# Remodelling a nanobody interface on a STAS domain

The surface at issue lies on a STAS domain-containing protein from Sphingomonadales. The nanobody covers an edge strand, Met1 to Phe5, and the neighbouring helix, which runs past Ala13, Gly16, Ile17, Thr20, Glu23, Ala24 and Leu27 to the loop residue His28. Most of this surface is nonpolar, but Glu23 and, on a nearby strand, Glu32 add negative charge. Residues are numbered sequentially along each chain, not by an antibody scheme.

Target sequence: MVVVFGESANIRAIEGIRTTLLEAFQLHDDLELDVSQVAEADLSFLQLIEAARKFAATEGKRIRLTAPATASLAALLDRAGILAGDPAGIDDFWLKGDVQ

Starting nanobody: QVQLVESGGGLVQAGGSLRLACIASGRTSIIGAMAWFRQAPGKEREFVAAIDLELGIKYYGESVKGRFTISRDNAKNTVYLQMNRLKPEDTAVYFCAARLKGGGLTEPIASYAFWGQGTQVTVSS

The predicted pose of the binder on its target:
Amino acid sequence: MVVVFGESANIRAIEGIRTTLLEAFQLHDDLELDVSQVAEADLSFLQLIEAARKFAATEGKRIRLTAPATASLAALLDRAGILAGDPAGIDDFWLKGDVQ
Amino acid sequence: QVQLVESGGGLVQAGGSLRLACIASGRTSIIGAMAWFRQAPGKEREFVAAIDLELGIKYYGESVKGRFTISRDNAKNTVYLQMNRLKPEDTAVYFCAARLKGGGLTEPIASYAFWGQGTQVTVSS
């Protein structure tokens, strides 16, 4: 199942995004996220996706990106300290997507 | 209440393209998301794609990923389904559906309160 995010993925949109991801996980064991169109994202979006990764792992489900994070998202991840040292494969999720 | 009218169906050769439109009228301010479903002869209705009308988040079924694109024009309360690289397996009646505000994007048919009449799409080999 593929979820394609719009241009704005920030605190104002986060409740809708959270609901969409939770309902999708009720129906599917494997979600693909397309973040290629996201132009406005903030820490709340990154935190939600990381929470979704933890939730999926707990439930024995999979979540992945269709492509690597864009340069703007990668910069936000770096400023937020999320890419520090790649514990538990966090850097692979964001920076390599679903390759290999 | 809310009325949905589909258009754009027809006959097309495999590999071709069609663009469906769904126009919403009535109390459209209560609509949170719009979707396309399809039903082939002898099969149950299958989710195709959905779009959140405020946030623009899109949700695609696996069988149409990379071939179909859902989009909207809020000025006209119109949602489109661009269907590219059509296959005979895409032959079905395509229905537009709408869901009330307050939920996410979901596949279950029971989540959609309003439905169009359907438009036939036939893909010849």
């Amino acid at each position: 199942m593929v979820v394609v995010f719009g241009e704005s993925a920030n605190i104002r949109a986060i409740e809708g995004i959270r609901t969409t991801l939770l309902e999708a996980f009720q129906l599917h064991d494997d979600l693909e996220l397309d973040v290629s169109q996201v132009a406005e994202a903030d820490l709340s979006f990154l935190q939600l996706i990381e929470a979704a990764r933890k939730f999926a792992a707990t439930e024995g489900k999979r979540i992945r990106l269709t492509a690597p994070a864009t340069a703007s998202l990668a910069a936000l991840l770096d400023r937020a300290g999320i890419l520090a040292g790649d514990p538990a494969g966090i850097d692979d999720f964001w920076l390599k997507g679903d390759v290999q | 209440q809310v009325q949905l009218v589909e258009s754009g169906g027809g006959l097309v050769q495999a590999g071709g393209s069609l663009r469906l439109a769904c126009i919403a009228s009535g109390r459209t301010s209560i609509i949170g998301a719009m979707a396309w479903f399809r039903q082939a002869p002898g099969k149950e209705r299958e989710f195709v794609a959905a779009i959140d009308l405020e946030l623009g988040i899109k949700y695609y079924g696996e069988s149409v990923k990379g071939r179909f694109t859902i989009s909207r024009d809020n000025a006209k309360n119109t949602v489109y389904l661009q269907m590219n690289r059509l296959k005979p397996e895409d032959t079905a009646v395509y229905f537009c559906a709408a869901r009330l505000k307050g939920g996410g994007l979901t596949e279950p048919i029971a989540s959609y309160a309003f439905w169009g009449q359907g438009t036939q799409v036939t893909v010849s080999s």

In the starting model, the binder's Lys58 and Tyr60 paired backbone to backbone with the target's Val4 and Val2. Around them, Phe47 and Tyr59 covered Met1, Leu55 lay against Ala13 and Gly16, and Ile57 touched Ile17. Lys65 formed a salt bridge with Glu32. From CDR3, Glu107 hydrogen-bonded to His28, and Pro108 met Leu27.

Structures and outcomes alike are computed, from a model that scores predicted interfaces; nothing here was measured, and whether any design binds is unknown. Each step is compared with the baseline, the best design so far.

## Step 1: p.Leu55Pro

The substitution p.Leu55Pro, in CDR2, was predicted to be damaging, so the baseline kept Leu55. Leucine had rested on the target's Ala13 and Gly16, whereas the model could not place the proline reliably. Proline's smaller, rigid side chain probably replaced leucine poorly on this nonpolar patch.

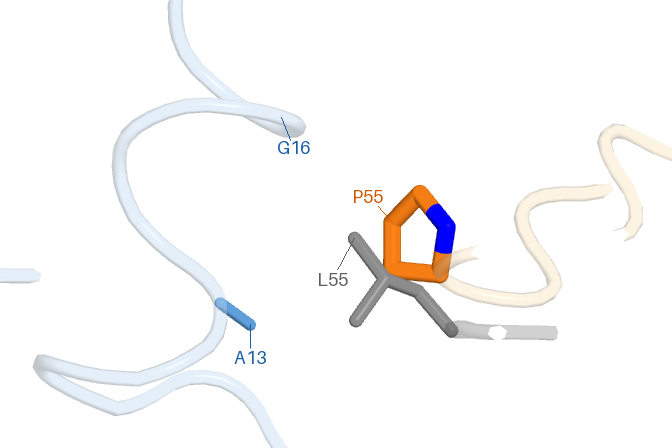
p.Leu55Pro beside the target's Ala13 and Gly16, with the old side chain in gray, the new one in orange and the target in blue. Throughout, dashed lines are the polar contacts of just the one model drawn; the text counts only contacts that most of the models share.

## Step 2: p.Gly56Trp + p.Gly103Phe

The pair p.Gly56Trp + p.Gly103Phe, in CDR2 and CDR3, was predicted to be tolerated, with no clear change, and the baseline stood. Trp56 made only glancing contact with the target's Val4, Phe5 and Gly6, much as Gly56 had with Val4 and Gly6. Position 103 had no steady partner before or after. Large aromatic rings probably add little where they find no surface to cover.

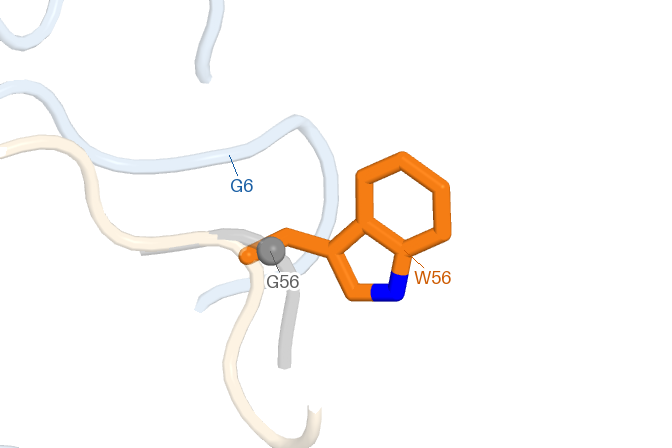
p.Gly56Trp, from the paired substitution, near the target's Gly6.

## Step 3: p.Tyr59Trp + p.Glu107Trp

With p.Tyr59Trp + p.Glu107Trp, in CDR2 and CDR3, the nanobody came out behind in the prediction, and neither change was kept. Tyr59 had covered the target's Met1 and Val3; Glu107 had touched Met1, Leu27 and His28 and hydrogen-bonded to His28. Neither tryptophan was placed with confidence. Loss of the polar partner for His28 may have contributed, but the pair cannot be separated.

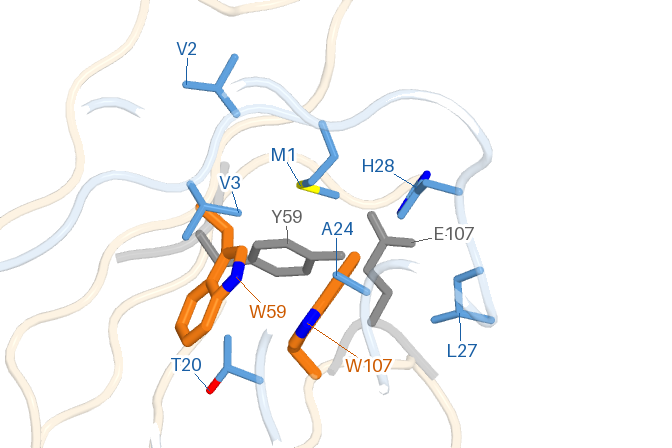
p.Tyr59Trp and p.Glu107Trp near the target's Met1, Val3, Leu27 and His28.

## Step 4: p.Thr106Gln

Substitution p.Thr106Gln, in CDR3, was predicted to be tolerated, essentially level with the baseline, which remained unchanged. Both side chains merely grazed the target's Glu23. The longer polar side chain found no firm new partner, which fits the flat result.

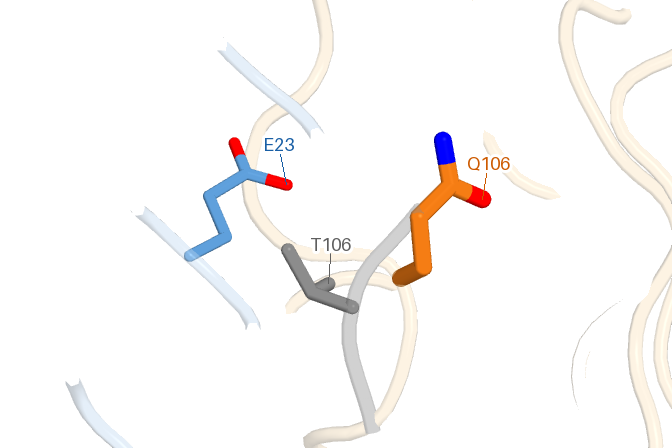
p.Thr106Gln near the target's Glu23.

## Step 5: p.Leu105Tyr

The next substitution, p.Leu105Tyr in CDR3, was predicted to be advantageous and became part of the baseline. Leu105 had only brushed the target's Thr20 and Glu23. Tyr105 lay across Thr20, Glu23, Ala24 and Leu27, while its backbone hydrogen-bonded to Glu23. Elsewhere, the binder's Gly56 gained a backbone pairing with the target's Gly6. The likeliest reason for the gain is the broad aromatic side chain covering more of the helix.

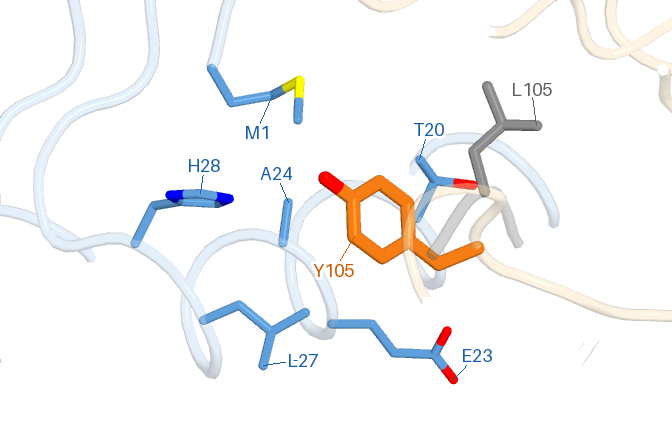
p.Leu105Tyr against the target's Thr20, Glu23, Ala24 and Leu27.

## Step 6: p.Tyr105Phe

Removing the hydroxyl with p.Tyr105Phe was predicted to be tolerated, about equal to the baseline, which retained Tyr105. Phe105 still covered the target's Glu23, Ala24 and Leu27 and kept the backbone hydrogen bond to Glu23; it exchanged contact with Thr20 for contact with Met1. The binder's Pro108 also touched Leu27. The ring therefore seems to matter more than the hydroxyl.

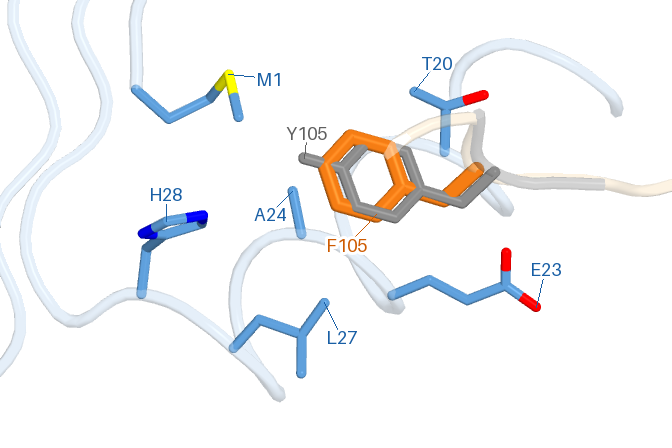
p.Tyr105Phe near the target's Met1, Glu23, Ala24 and Leu27.

## Step 7: p.Ile57Leu + p.Leu100Ala

Together, p.Ile57Leu + p.Leu100Ala, in CDR2 and CDR3, came out ahead in the prediction, and both entered the baseline. In the model preceding this step, Ile57 lay against the target's Phe5, and Leu57 did the same. Position 100 had no steady target contact with either residue. Tyr59 gained contact with Met1, while Leu55 lost Ala13 but stayed on Gly16. These small shifts do not clearly explain the gain, nor do they show which substitution produced it.

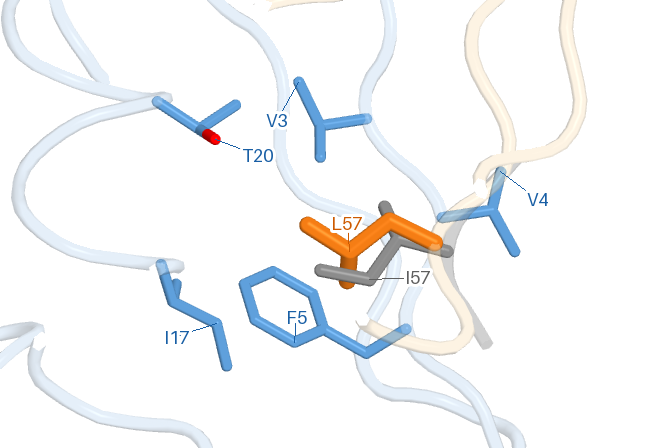
p.Ile57Leu, from the paired substitution, near the target's Phe5 and Ile17.

## Step 8: p.Thr106Val

With p.Thr106Val, in CDR3, the nanobody was predicted to bind more tightly, and Val106 joined the baseline. Neither side chain had a steady target contact. The differences lay elsewhere: the binder's Lys65 gained packing against the target's Glu32, and Glu107 gained contact with Leu27. Any benefit of valine is presumably indirect, but the contacts do not establish how it arose.

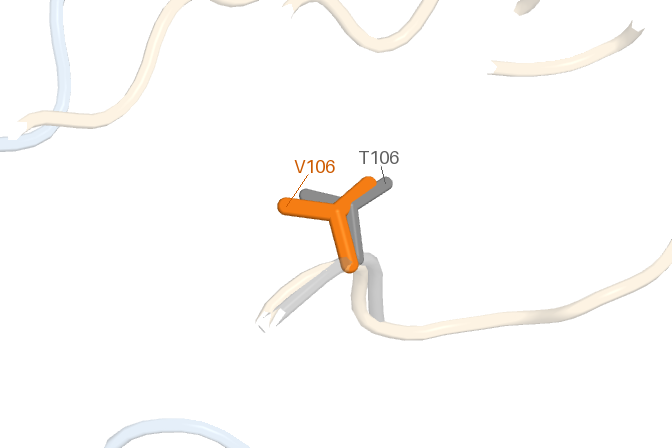
p.Thr106Val in its CDR3 surroundings, with no target residue close enough to be drawn.

## Step 9: p.Leu57Glu

A charge was introduced in CDR2 by p.Leu57Glu, which was predicted to be severely damaging; the baseline kept Leu57. Leucine had lain against the target's Phe5, but the model gave glutamate no dependable position. A negative charge is a poor replacement for a nonpolar side chain beside an aromatic ring, which probably accounts for much of the loss.

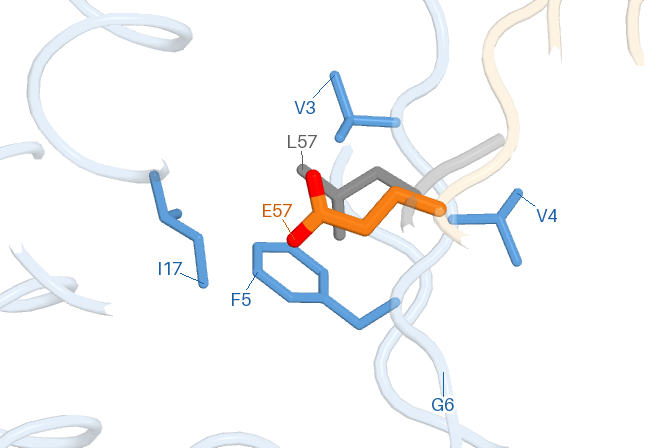
p.Leu57Glu, laid onto the earlier design's pose, near the target's Val4, Phe5 and Ile17.

## Step 10: p.Tyr59Pro

At the CDR2 position facing the strand, p.Tyr59Pro was predicted to bind more weakly and was not carried forward. Tyr59 had covered the target's Met1, Val3 and Thr20; Pro59 only skimmed Met1, Val2 and Val3. Leu57 picked up Val3 and Thr20, and Glu62 gained a hydrogen bond to the backbone of Met1, but Lys65 lost its packing on Glu32. The smaller side chain, lacking an aromatic ring, probably left too much of the surface uncovered.

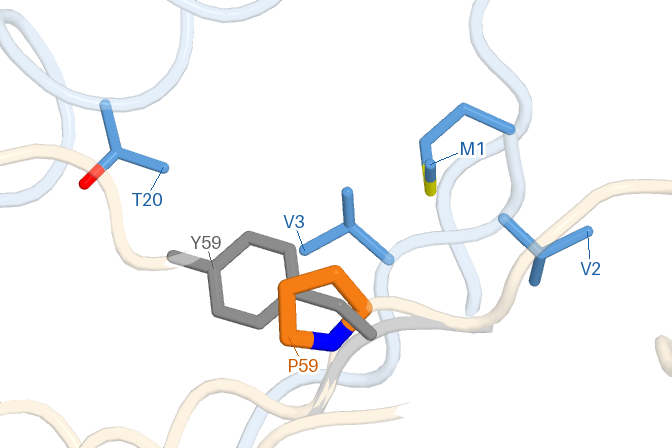
p.Tyr59Pro near the target's Met1, Val2, Val3 and Thr20.

## Step 11: p.Tyr105Gly

Stripping away the side chain with p.Tyr105Gly was predicted to be severely damaging, so Tyr105 stayed. The backbone hydrogen bond to the target's Glu23 survived, but all packing on Thr20, Glu23, Ala24 and Leu27 disappeared. The binder's Gly56 lost its pairing with Gly6 and Lys65 its packing on Glu32, although Tyr59 gained a hydrogen bond to Thr20. Evidently the backbone bond could not make up for the missing ring.

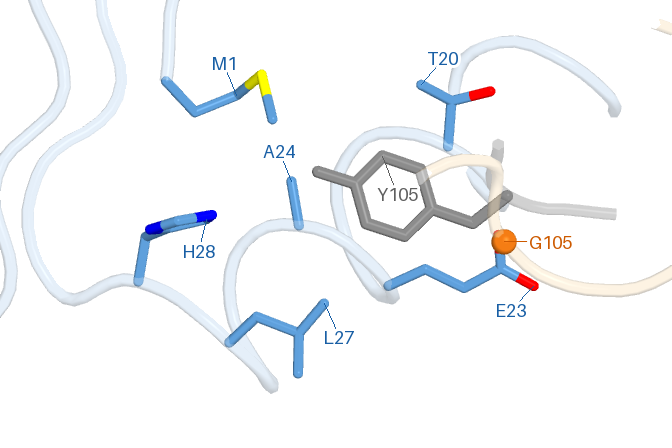
p.Tyr105Gly near the target's Thr20, Glu23, Ala24 and Leu27.

## Step 12: p.Leu55Tyr

In CDR2, p.Leu55Tyr came out behind in the prediction, and the baseline retained Leu55. Tyr55 touched both Ala13 and Gly16 of the target, where Leu55 had been touching only Gly16. The contacts therefore do not explain the loss; more contact was not enough to make a better design.

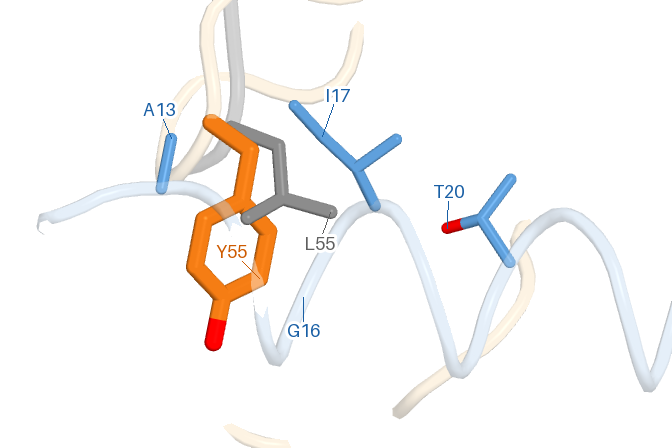
p.Leu55Tyr near the target's Ala13 and Gly16.

## Step 13: p.Leu57Ile

Restoring the original residue with p.Leu57Ile was predicted to be tolerated, with little to separate it from the baseline, which kept Leu57. Either side chain lay against the target's Phe5. Tyr59 gained a hydrogen bond to Thr20, while Lys65 lost packing on Glu32. Leucine and isoleucine are similar in size and both nonpolar, which fits the near-tie.

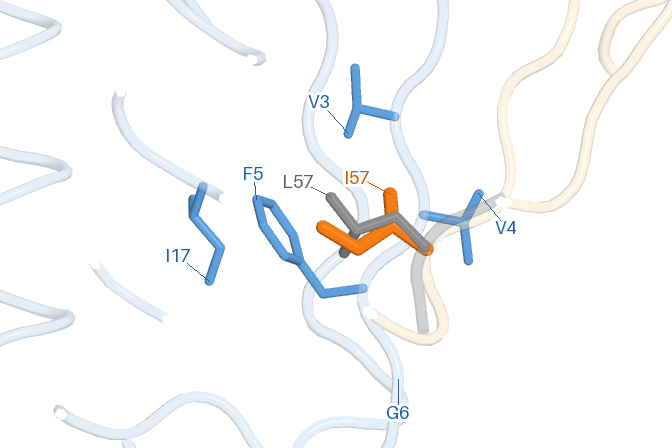
p.Leu57Ile near the target's Phe5 and Ile17.

## Step 14: p.Tyr105Asn

In CDR3, p.Tyr105Asn was predicted to be severely damaging, leaving the baseline as it was. Asn105 kept the backbone hydrogen bond to the target's Glu23, and its side chain added another to the backbone of Glu23. Yet the packing on Thr20, Glu23, Ala24 and Leu27 was gone. A small polar side chain apparently could not replace the aromatic ring here.

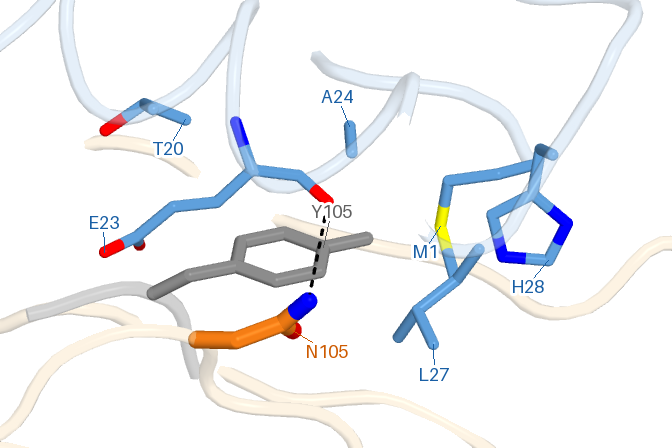
p.Tyr105Asn near the target's Thr20, Glu23, Ala24 and Leu27.

## Step 15: p.Leu55Met + p.Tyr105Trp

The combination p.Leu55Met + p.Tyr105Trp, in CDR2 and CDR3, was predicted to bind more weakly, and neither substitution was kept. Met55 held the target's Gly16 and reached Ile17. Trp105 covered Met1, Thr20, Ala24 and Leu27 and kept the backbone bond to Glu23, but lost packing on Glu23. Elsewhere, Gly56 lost its pairing with Gly6, Tyr59 its contact with Met1, and Lys65 its packing on Glu32. Tryptophan's bulk may have disturbed these neighbours, though methionine's share is unknown.

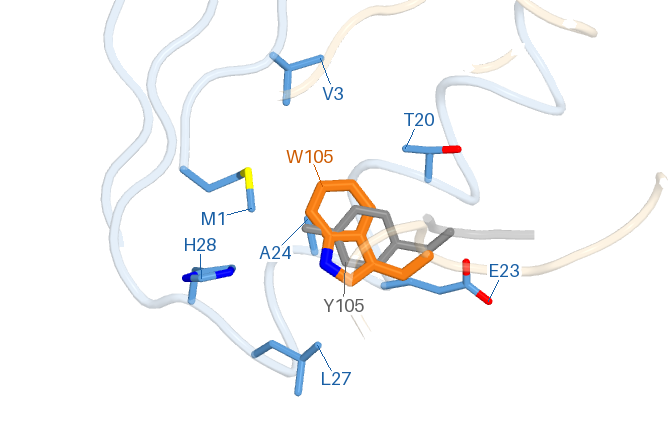
p.Tyr105Trp, from the paired substitution, near the target's Met1, Thr20, Ala24 and Leu27.

## Step 16: p.Gly104Gln + p.Tyr105Trp

Adjacent CDR3 residues changed in p.Gly104Gln + p.Tyr105Trp, which was predicted to be damaging; the baseline stood. Gln104 lost even the faint contact Gly104 had made with the target's Glu23. Trp105 covered Met1, Thr20, Glu23 and Ala24, but gave up Leu27 and the backbone bond to Glu23. Glu107 also lost Leu27. The larger ring again seems to have fitted less well, but the two effects cannot be divided.

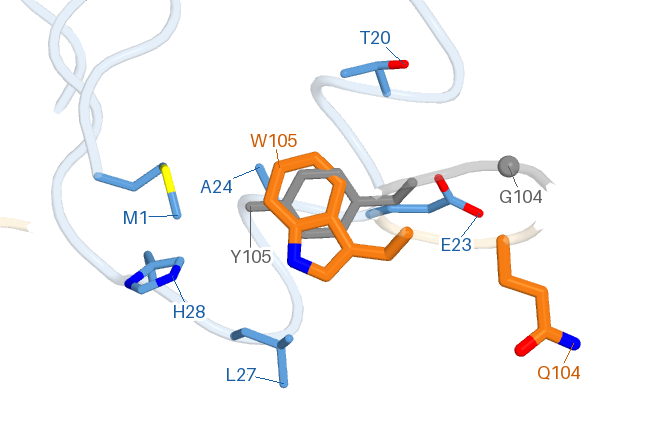
p.Gly104Gln and p.Tyr105Trp near the target's Met1, Thr20, Glu23 and Ala24.

## Step 17: p.Tyr59Asp

The CDR2 substitution p.Tyr59Asp was predicted to be severely damaging, and Tyr59 remained. Tyrosine had covered the target's Met1, Val3 and Thr20, while aspartate could not be placed reliably. A small, charged side chain is probably a poor match for the nonpolar Met1 and Val3.

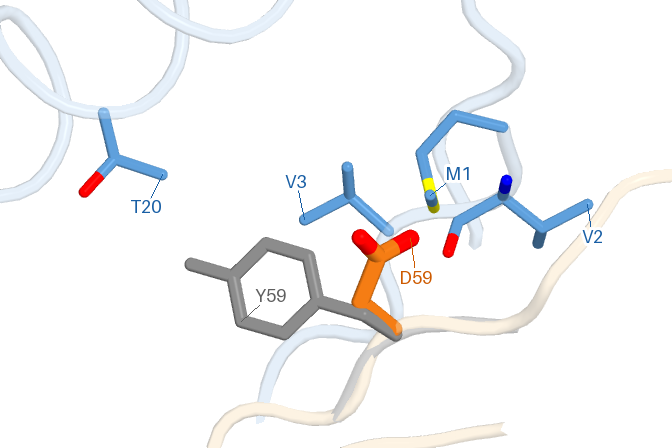
p.Tyr59Asp, laid onto the earlier design's pose, near the target's Met1, Val3 and Thr20.

## The final design

The best design was the baseline set at step 8. It carries p.Ile57Leu, p.Leu100Ala, p.Leu105Tyr and p.Thr106Val, and is predicted to bind much more tightly than the start, through an interface modelled with moderate confidence.

Final nanobody: QVQLVESGGGLVQAGGSLRLACIASGRTSIIGAMAWFRQAPGKEREFVAAIDLELGLKYYGESVKGRFTISRDNAKNTVYLQMNRLKPEDTAVYFCAARAKGGGYVEPIASYAFWGQGTQVTVSS

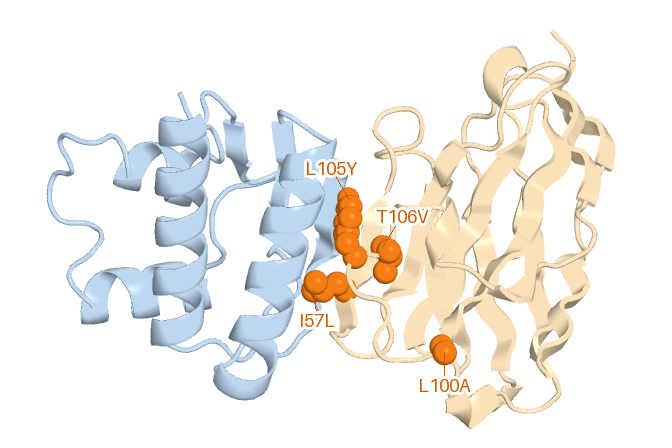
The whole final complex, with the target in pale blue, the binder in pale orange and the side chains that differ from the start as orange spheres.

## What this target wants from a binder

The predictions favor an aromatic side chain at binder position 105, lying across the target's Thr20, Glu23, Ala24 and Leu27. Tyrosine and phenylalanine were nearly equivalent, while glycine and asparagine fared far worse despite keeping the backbone bond to Glu23. Tryptophan fell behind both times, but always alongside another substitution, so doubt remains.

At position 59, tyrosine is favored over proline and, more strongly, over aspartate, in keeping with its cover of Met1, Val3 and Thr20. Tryptophan there was tried only with a change at 107. Position 57 calls for a nonpolar side chain against Phe5: leucine and isoleucine were about equal, and glutamate was strongly disfavored. At position 55, leucine was favored over proline and tyrosine; methionine was never tested alone.

Around these side chains, the modelled backbone pairings of Lys58 and Tyr60 with Val4 and Val2, the Lys65 salt bridge to Glu32 and the Glu107 hydrogen bond to His28 are sensible features to preserve, though none was tested in isolation. Valine at 106 was favored without a direct contact to explain it, and the contribution of alanine at 100 remains unresolved. Above all, the predictions advise against placing charge on the nonpolar strand surface, or giving up aromatic cover of the helix for an extra hydrogen bond.